Q: The target is the putative Se/S carrier protein-like domain-containing protein from Tissierellia, possibly one domain of it: MENFYCVVTFHVTQHALIFEKFMNNKGIPVKLMPVPRQVSSSCGTAAKVPCELEYNIKKWCIDENIPIDDFHKVENKKGNNWFSKYINK
The starting binder is a nanobody, numbered sequentially along its chain: EVQLVESGGGLVQAGGSLRLSCAASGRTSSIVLVGWFRQAPGKERTFVARIYWKVNVPYYADSVKGRFTISRDNAKNTVYLQMNSLKPEDTAIYYCAALVDVSYDDGYDYWGQGTQVTVSS

Here is the predicted structure of the unmutated complex.
């Protein structure tokens, strides 16, 4: 089983703030962070999200016109176990 | 602070059904997830199902998929576990738990007292 975390990327930083507010209104906290190097060499803001919600996030964003760039799975090389509670406990 | 109270456990014959309830009180607006866990005598507590508090997105352990359904009624601050096609292996104390703090920490933050489910063959 590969250990990974998931991020949403954005074209501009303002979109990350819109997305964070949107997800908070659904009761799902997200964590804004720098775009991981595995995803892009450019600077930018990404949102760390529960991987299990990939389908829901994409559908919600389309349905409610929330601007996102893409959804990425990122290898978790150093034990960044945010949201690990959902699986092991 | 969140308080959780389970109910609906009991004795049922194999193949039967039970519906468990988990009533939440206190600072319920801070809840992210509610999960059900179970613990059989002499065994570790294991995950059964979870659902997000404000959106209807459920997840199930493989051992219960297709037999158990988790749902919520936000007007009543209650999460339900509908258990169908029960097997003796489902015999356990069932606990509900609430996740509030998503920071790096092991486990759910608040737990109910548990409700006994016994499935006779």
């Amino acid at each position: 089983m590969e250990n990974f975390y998931c991020v949403v990327t954005f074209h501009v930083t303002q979109h990350a703030l819109i997305f964070e507010k949107f997800m908070n209104n659904k009761g799902i906290p997200v964590k804004l962070m720098p775009v991981p190097r595995q995803v892009s060499s450019s600077c930018g803001t990404a949102a760390k999200v529960p991987c299990e919600l990939e389908y829901n996030i994409k559908k919600w964003c389309i349905d409610e016109n929330i601007p996102i760039d893409d959804f990425h799975k990122v290898e978790n090389k150093k034990g960044n176990n945010w949201f690990s509670k959902y699986i092991n406990k | 602070e969140v308080q959780l109270v389970e109910s609906g456990g009991g004795l049922v014959q194999a193949g039967g059904s039970l519906r468990l309830s988990c009533a939440a009180s206190g600072r319920t607006s801070s809840i992210v997830l509610v999960g059900w866990f179970r613990q059989a005598p002499g065994k570790e507590r294991t995950f059964v199902a979870r659902i997000y508090w404000k959106v209807n997105v459920p997840y199930y352990a493989d051992s219960v998929k297709g037999r158990f359904t988790i749902s919520r009624d936000n007007a009543k601050n209650t999460v339900y576990l509908q258990m169908n096609s029960l097997k003796p292996e489902d015999t356990a104390i069932y606990y509900c738990a609430a996740l509030v703090d998503v920071s790096y920490d092991d486990g759910y933050d608040y737990w109910g007292q548990g409700t006994q489910v016994t499935v006779s063959s």
Where do they meet?

A: The site spans target N24 to K31, K48 to L53, W60 and a stretch near the C-terminus. The binder's CDR2 faces target K26, E52 and W60, while CDR3 lies against target P29 and N81 to Y86. Every structure and binding effect described here is a computed prediction, not a measurement.

Q: With that design as the baseline, what do V32F, V55P, Y104F and G107R do?

A: Predicted affinity falls sharply. Binder V32 and V55 originally touch target P29 and K26/W60, respectively, but the mutant has no reliable placement, so no single replacement can be blamed.

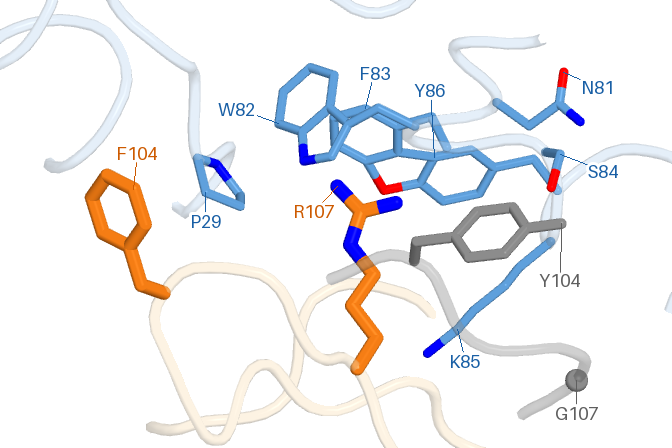
Y104F and G107R overlaid on the baseline pose near target P29 and N81 to Y86, with old side chains gray, new ones orange and target residues blue. The close-ups each come from a single predicted structure, whose polar contacts are dashed; only those that persist from model to model count as bonds in the text.

Q: What about R50N alone?

A: Predicted binding is much weaker. In CDR2, R50 forms a salt bridge with target E52 and a hydrogen bond to the target Y86 backbone. Short, neutral asparagine probably cannot replace these, and no dependable pose emerges.

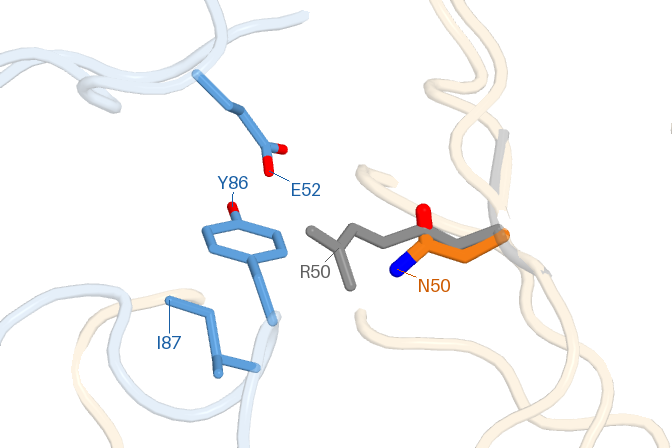
R50N overlaid on the baseline pose beside target E52, Y86 and I87.

Q: And V55I, V102F, G107L and D109E?

A: They are expected to reduce affinity greatly. In CDR3, F102 trades valine's contacts with target W82 and F83 for I28 and P50. Binder I55 and L107 gain contacts, but the nanobody shifts and its V57 leaves target N56 and W60. The extra bulk may fit poorly.

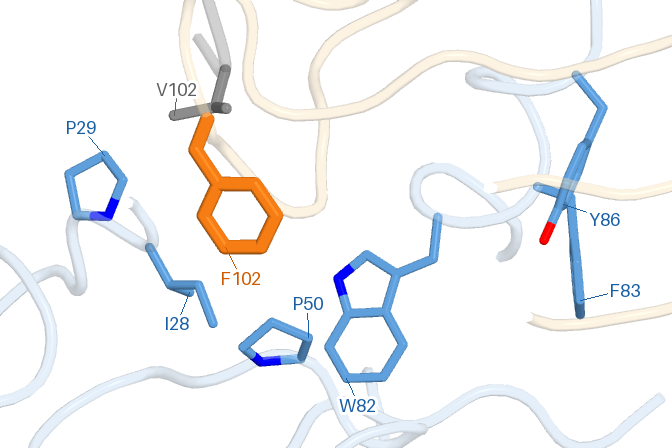
V102F among target I28, P29, P50, W82 and F83.

Q: How does V102Y fare?

A: Predicted affinity is essentially unchanged. Tyrosine loses the backbone hydrogen bond to target W82 and only grazes target P29. In the shifted pose, binder Y52 and Y104 reach target P50 and K48, perhaps compensating.

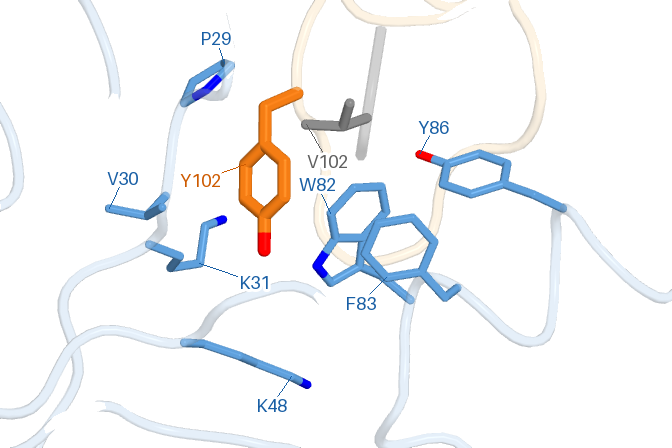
V102Y with target P29, K31, K48, W82 and F83.

Q: What does Y108E do?

A: Predicted affinity decreases. This CDR3 tyrosine only brushes target K89, and glutamate finds no lasting partner. The effect looks indirect: the binder moves, and its F37, V57 and V102 lose contacts.

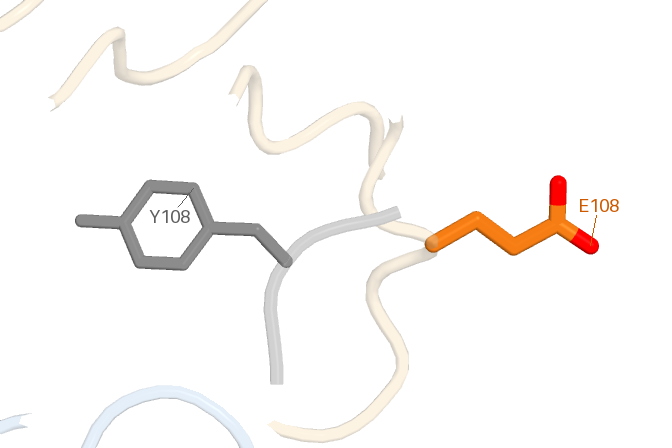
Y108E with the old binder overlaid on the new pose, and no target residue near enough to draw.

Q: What about V32K, K54R, V102N and Y104P?

A: Predicted affinity rises, and this mutant becomes the baseline. In CDR1, K32 moves from target P29 to G27, while binder R54 keeps lysine's hydrogen bond to the target N25 backbone. Binder N102 swaps hydrophobic contacts for a hydrogen bond to target N24, and P104 rests on target W82 instead of N81. Their individual contributions cannot be separated.

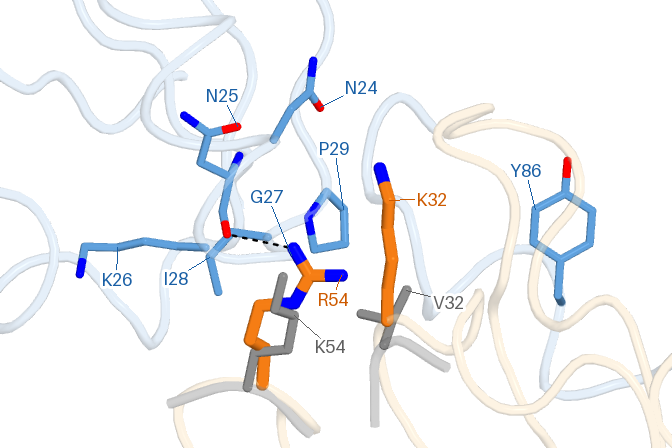
K54R and V32K along target N24 to P29.

Q: And K32V, R54K, N102P and D106A?

A: These are predicted to destabilize the complex. Binder P102 and A106 make backbone hydrogen bonds with target S84 in a shifted pose, but the bonds from binder positions 102 and 54 to target N24 and N25 disappear. That may be a poor exchange.

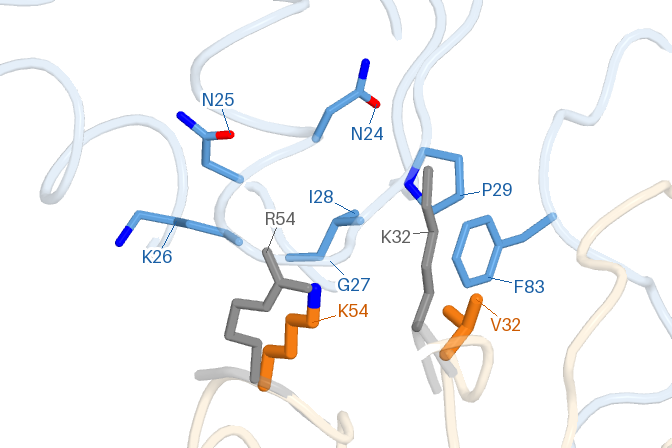
R54K and K32V near target N24 to P29 and F83.

Q: How do R54K, V57L, D105H and D106Q fare?

A: Predicted affinity drops steeply, and the pose becomes uncertain. Of the four, only binder R54 has firm baseline contacts, with target N25 and K26. Yet lysine makes those in the starting design, so contacts do not explain the loss.

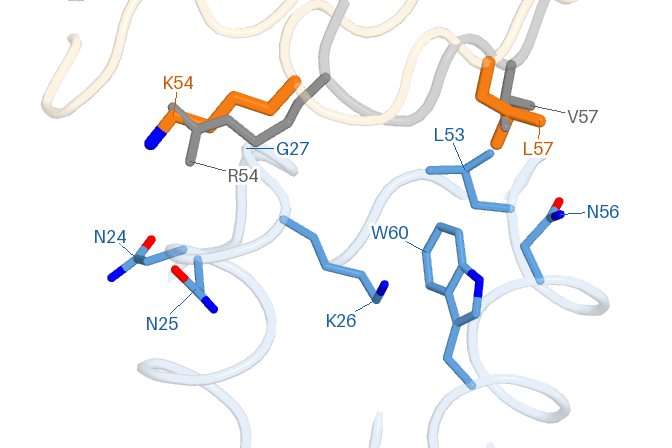
R54K and V57L near target N25, K26, L53, N56 and W60.

Q: What does S103D do?

A: Predicted binding stays about level. The CDR3 serine has no steady partner, whereas aspartate forms a salt bridge with target K31. Binder R45 loses target K89, however, and an exposed ion pair often gains little over contact with water.

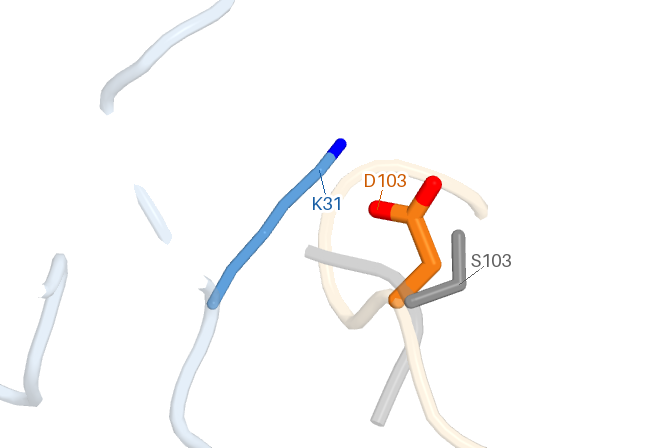
S103D beside target K31.

Q: And D106L?

A: It is expected to enhance affinity and is carried into the baseline. The CDR3 aspartate has no stable contact, but leucine nestles against target P29, V30, K31 and Y86, with a backbone hydrogen bond to target I87. The binder repositions, and a nonpolar side chain plausibly suits this largely hydrophobic patch better than a charge.

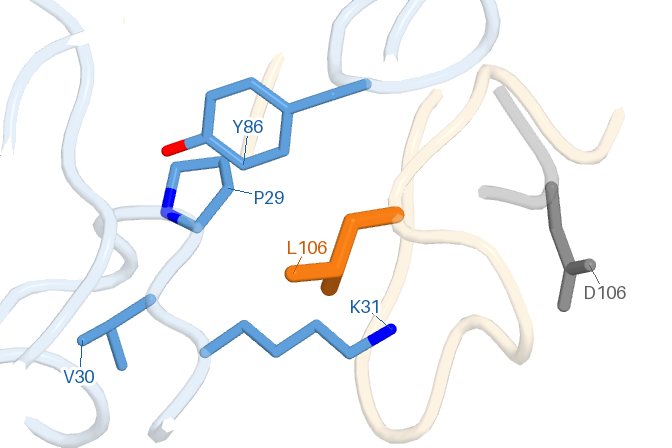
D106L near target P29, V30, K31 and Y86, with the old binder overlaid on the new pose.

Q: What about L33V, V34M, S103D and G107E?

A: Predicted binding is stronger, making this mutant the baseline. Binder position 33 moves from target I87 to P29, and E107 lies against target K85 in place of glycine's backbone bond. Binder M34 and D103 make little or no contact. In the new pose, binder R54 hydrogen-bonds to target N25, and N102 to target N24 and V30, so the gain may come from reseating the loops.

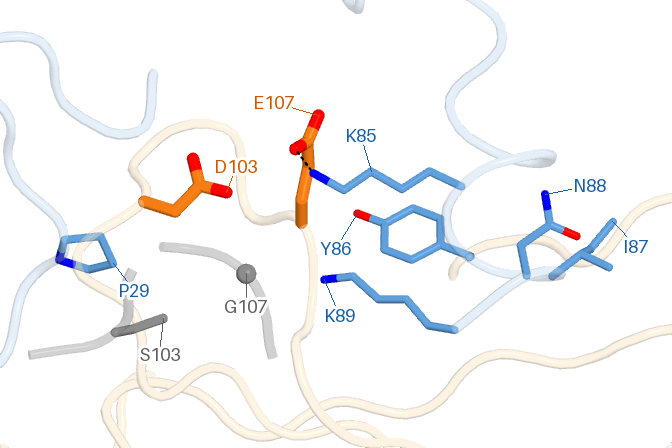
G107E and S103D with target P29 and K85 to K89.

Q: How do R54T, D103G, E107S and Y108N fare?

A: Predicted affinity decreases greatly, with no trustworthy pose. Threonine may be too short to reach the target N25 backbone as binder R54 does, though three CDR3 replacements confound that reading.

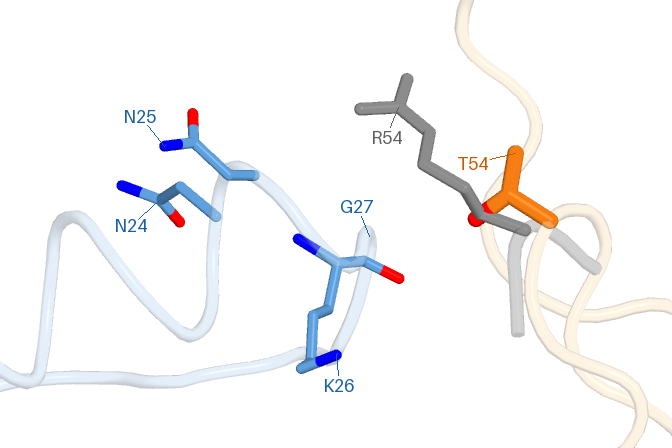
R54T overlaid on the baseline pose beside target N24 to G27.

Q: And Y52H, R54V, Y108R and D109N?

A: These are predicted to destabilize the complex severely, leaving its geometry unresolved. Binder Y52 normally covers target I28, P29, P50 and L53 and hydrogen-bonds to target E52. Histidine offers less surface, and valine lacks R54's hydrogen-bonding side chain, so two CDR2 anchors may weaken together.

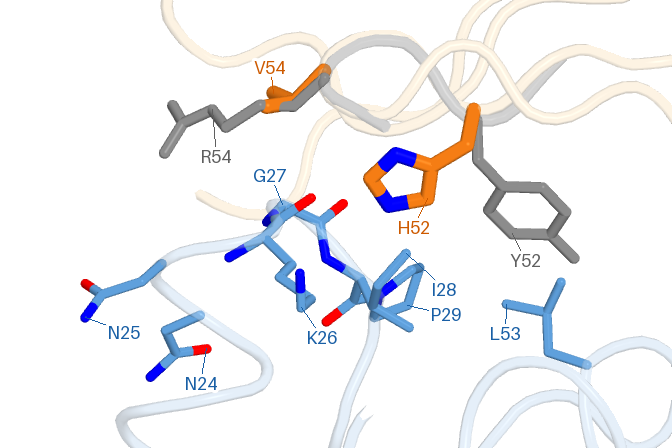
Y52H and R54V overlaid on the baseline pose near target N24 to P29 and L53.

Q: What do Y52F, N102I, D105R and L106A do?

A: Predicted binding is far weaker. Binder F52 keeps the ring contacts but lacks the hydroxyl that bonds to target E52. Binder I102 loses the hydrogen bonds to target N24 and V30, R105 loses aspartate's salt bridge with target K48, and A106 leaves target P50. The pose shifts, and any of these losses could contribute.

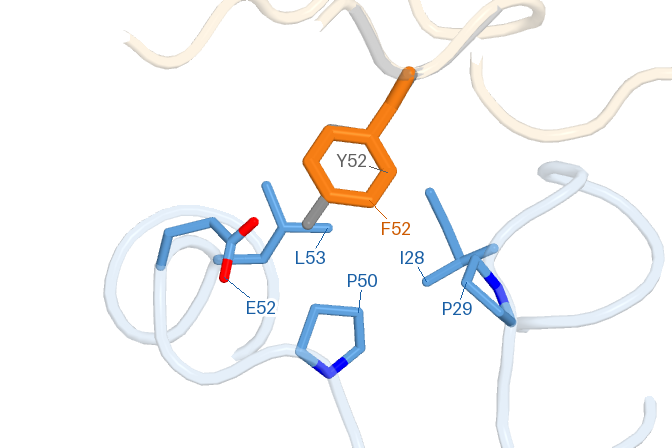
Y52F among target I28, P29, P50, E52 and L53.

Q: What about E107I?

A: Predicted affinity holds roughly steady. Isoleucine gives up glutamate's contact with target K85, suggesting that this contact adds little.

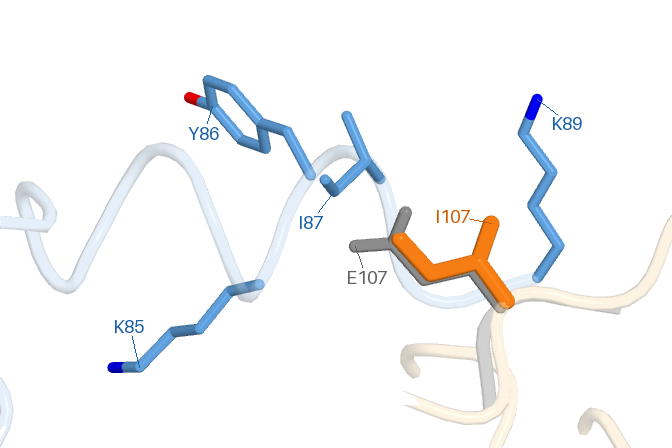
E107I near target K85, Y86, I87 and K89.

Q: And R54Y, L99I, P104L and L106Y?

A: They are expected to reduce affinity substantially. Binder Y54 loses the hydrogen bond to target N25, I99 leaves target P29, and Y106 only skims target P50. Binder L104 keeps most of proline's contacts, except target K31. The shifted interface seems loosened in several places.

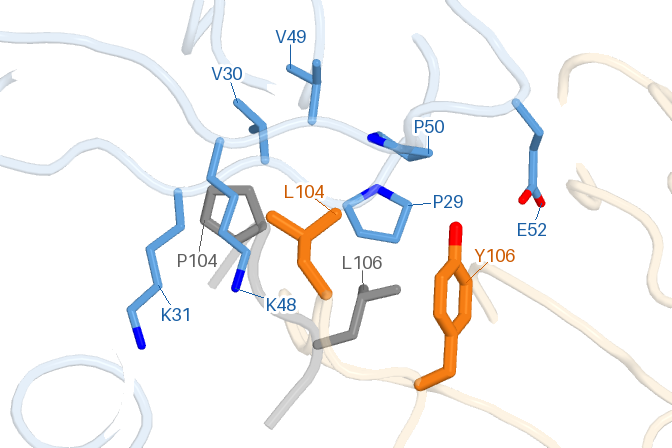
P104L and L106Y near target P29 to K31, K48 to P50 and E52.

Q: How do R50K, N102G, P104L and Y108P fare?

A: Predicted affinity falls. Binder K50 preserves the salt bridge with target E52, but G102 loses asparagine's hydrogen bonds and L104 loses target V30 and K31. A looser CDR3 grip is a plausible cause.

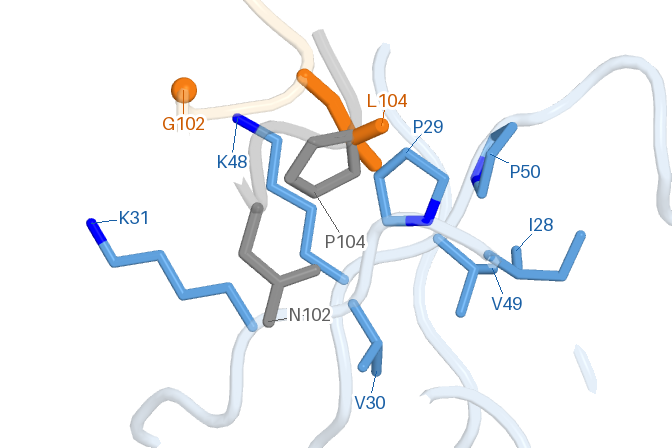
P104L and N102G with target I28 to K31 and K48 to P50.

Q: Which design comes out best overall?

A: The baseline carrying V32K, L33V, V34M, K54R, V102N, S103D, Y104P, D106L and G107E, whose interface is confidently modelled and whose predicted affinity is far above the start: EVQLVESGGGLVQAGGSLRLSCAASGRTSSIKVMGWFRQAPGKERTFVARIYWRVNVPYYADSVKGRFTISRDNAKNTVYLQMNSLKPEDTAIYYCAALVDNDPDLEYDYWGQGTQVTVSS

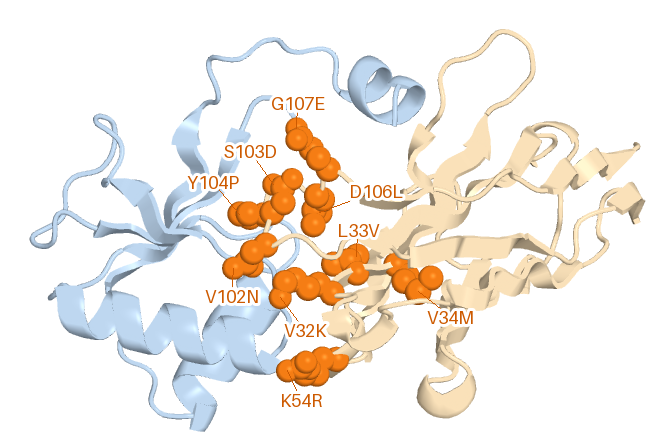
The whole final complex, with the target pale blue, the binder pale orange and side chains that differ from the start as orange spheres.

Q: What does this target want from a binder?

A: In CDR2, the predictions favor a long, positive side chain at 50 for target E52, tyrosine at 52 to cover the hydrophobic patch around target P29 and P50, and arginine at 54 for the target N25 backbone. In CDR3, they favor leucine over aspartate at 106, along with asparagine at 102 for target N24 and V30, proline at 104 between the target's two strands, and aspartate at 105 for target K48.

Single replacements support positions 50 and 106, while the rest is inferred from combined ones. The predictions disfavor asparagine at 50, glutamate at 108, and combinations that strip the polar anchors from CDR2 or CDR3. Contacts with target lysines from binder positions 103 and 107 appear to offer little by themselves.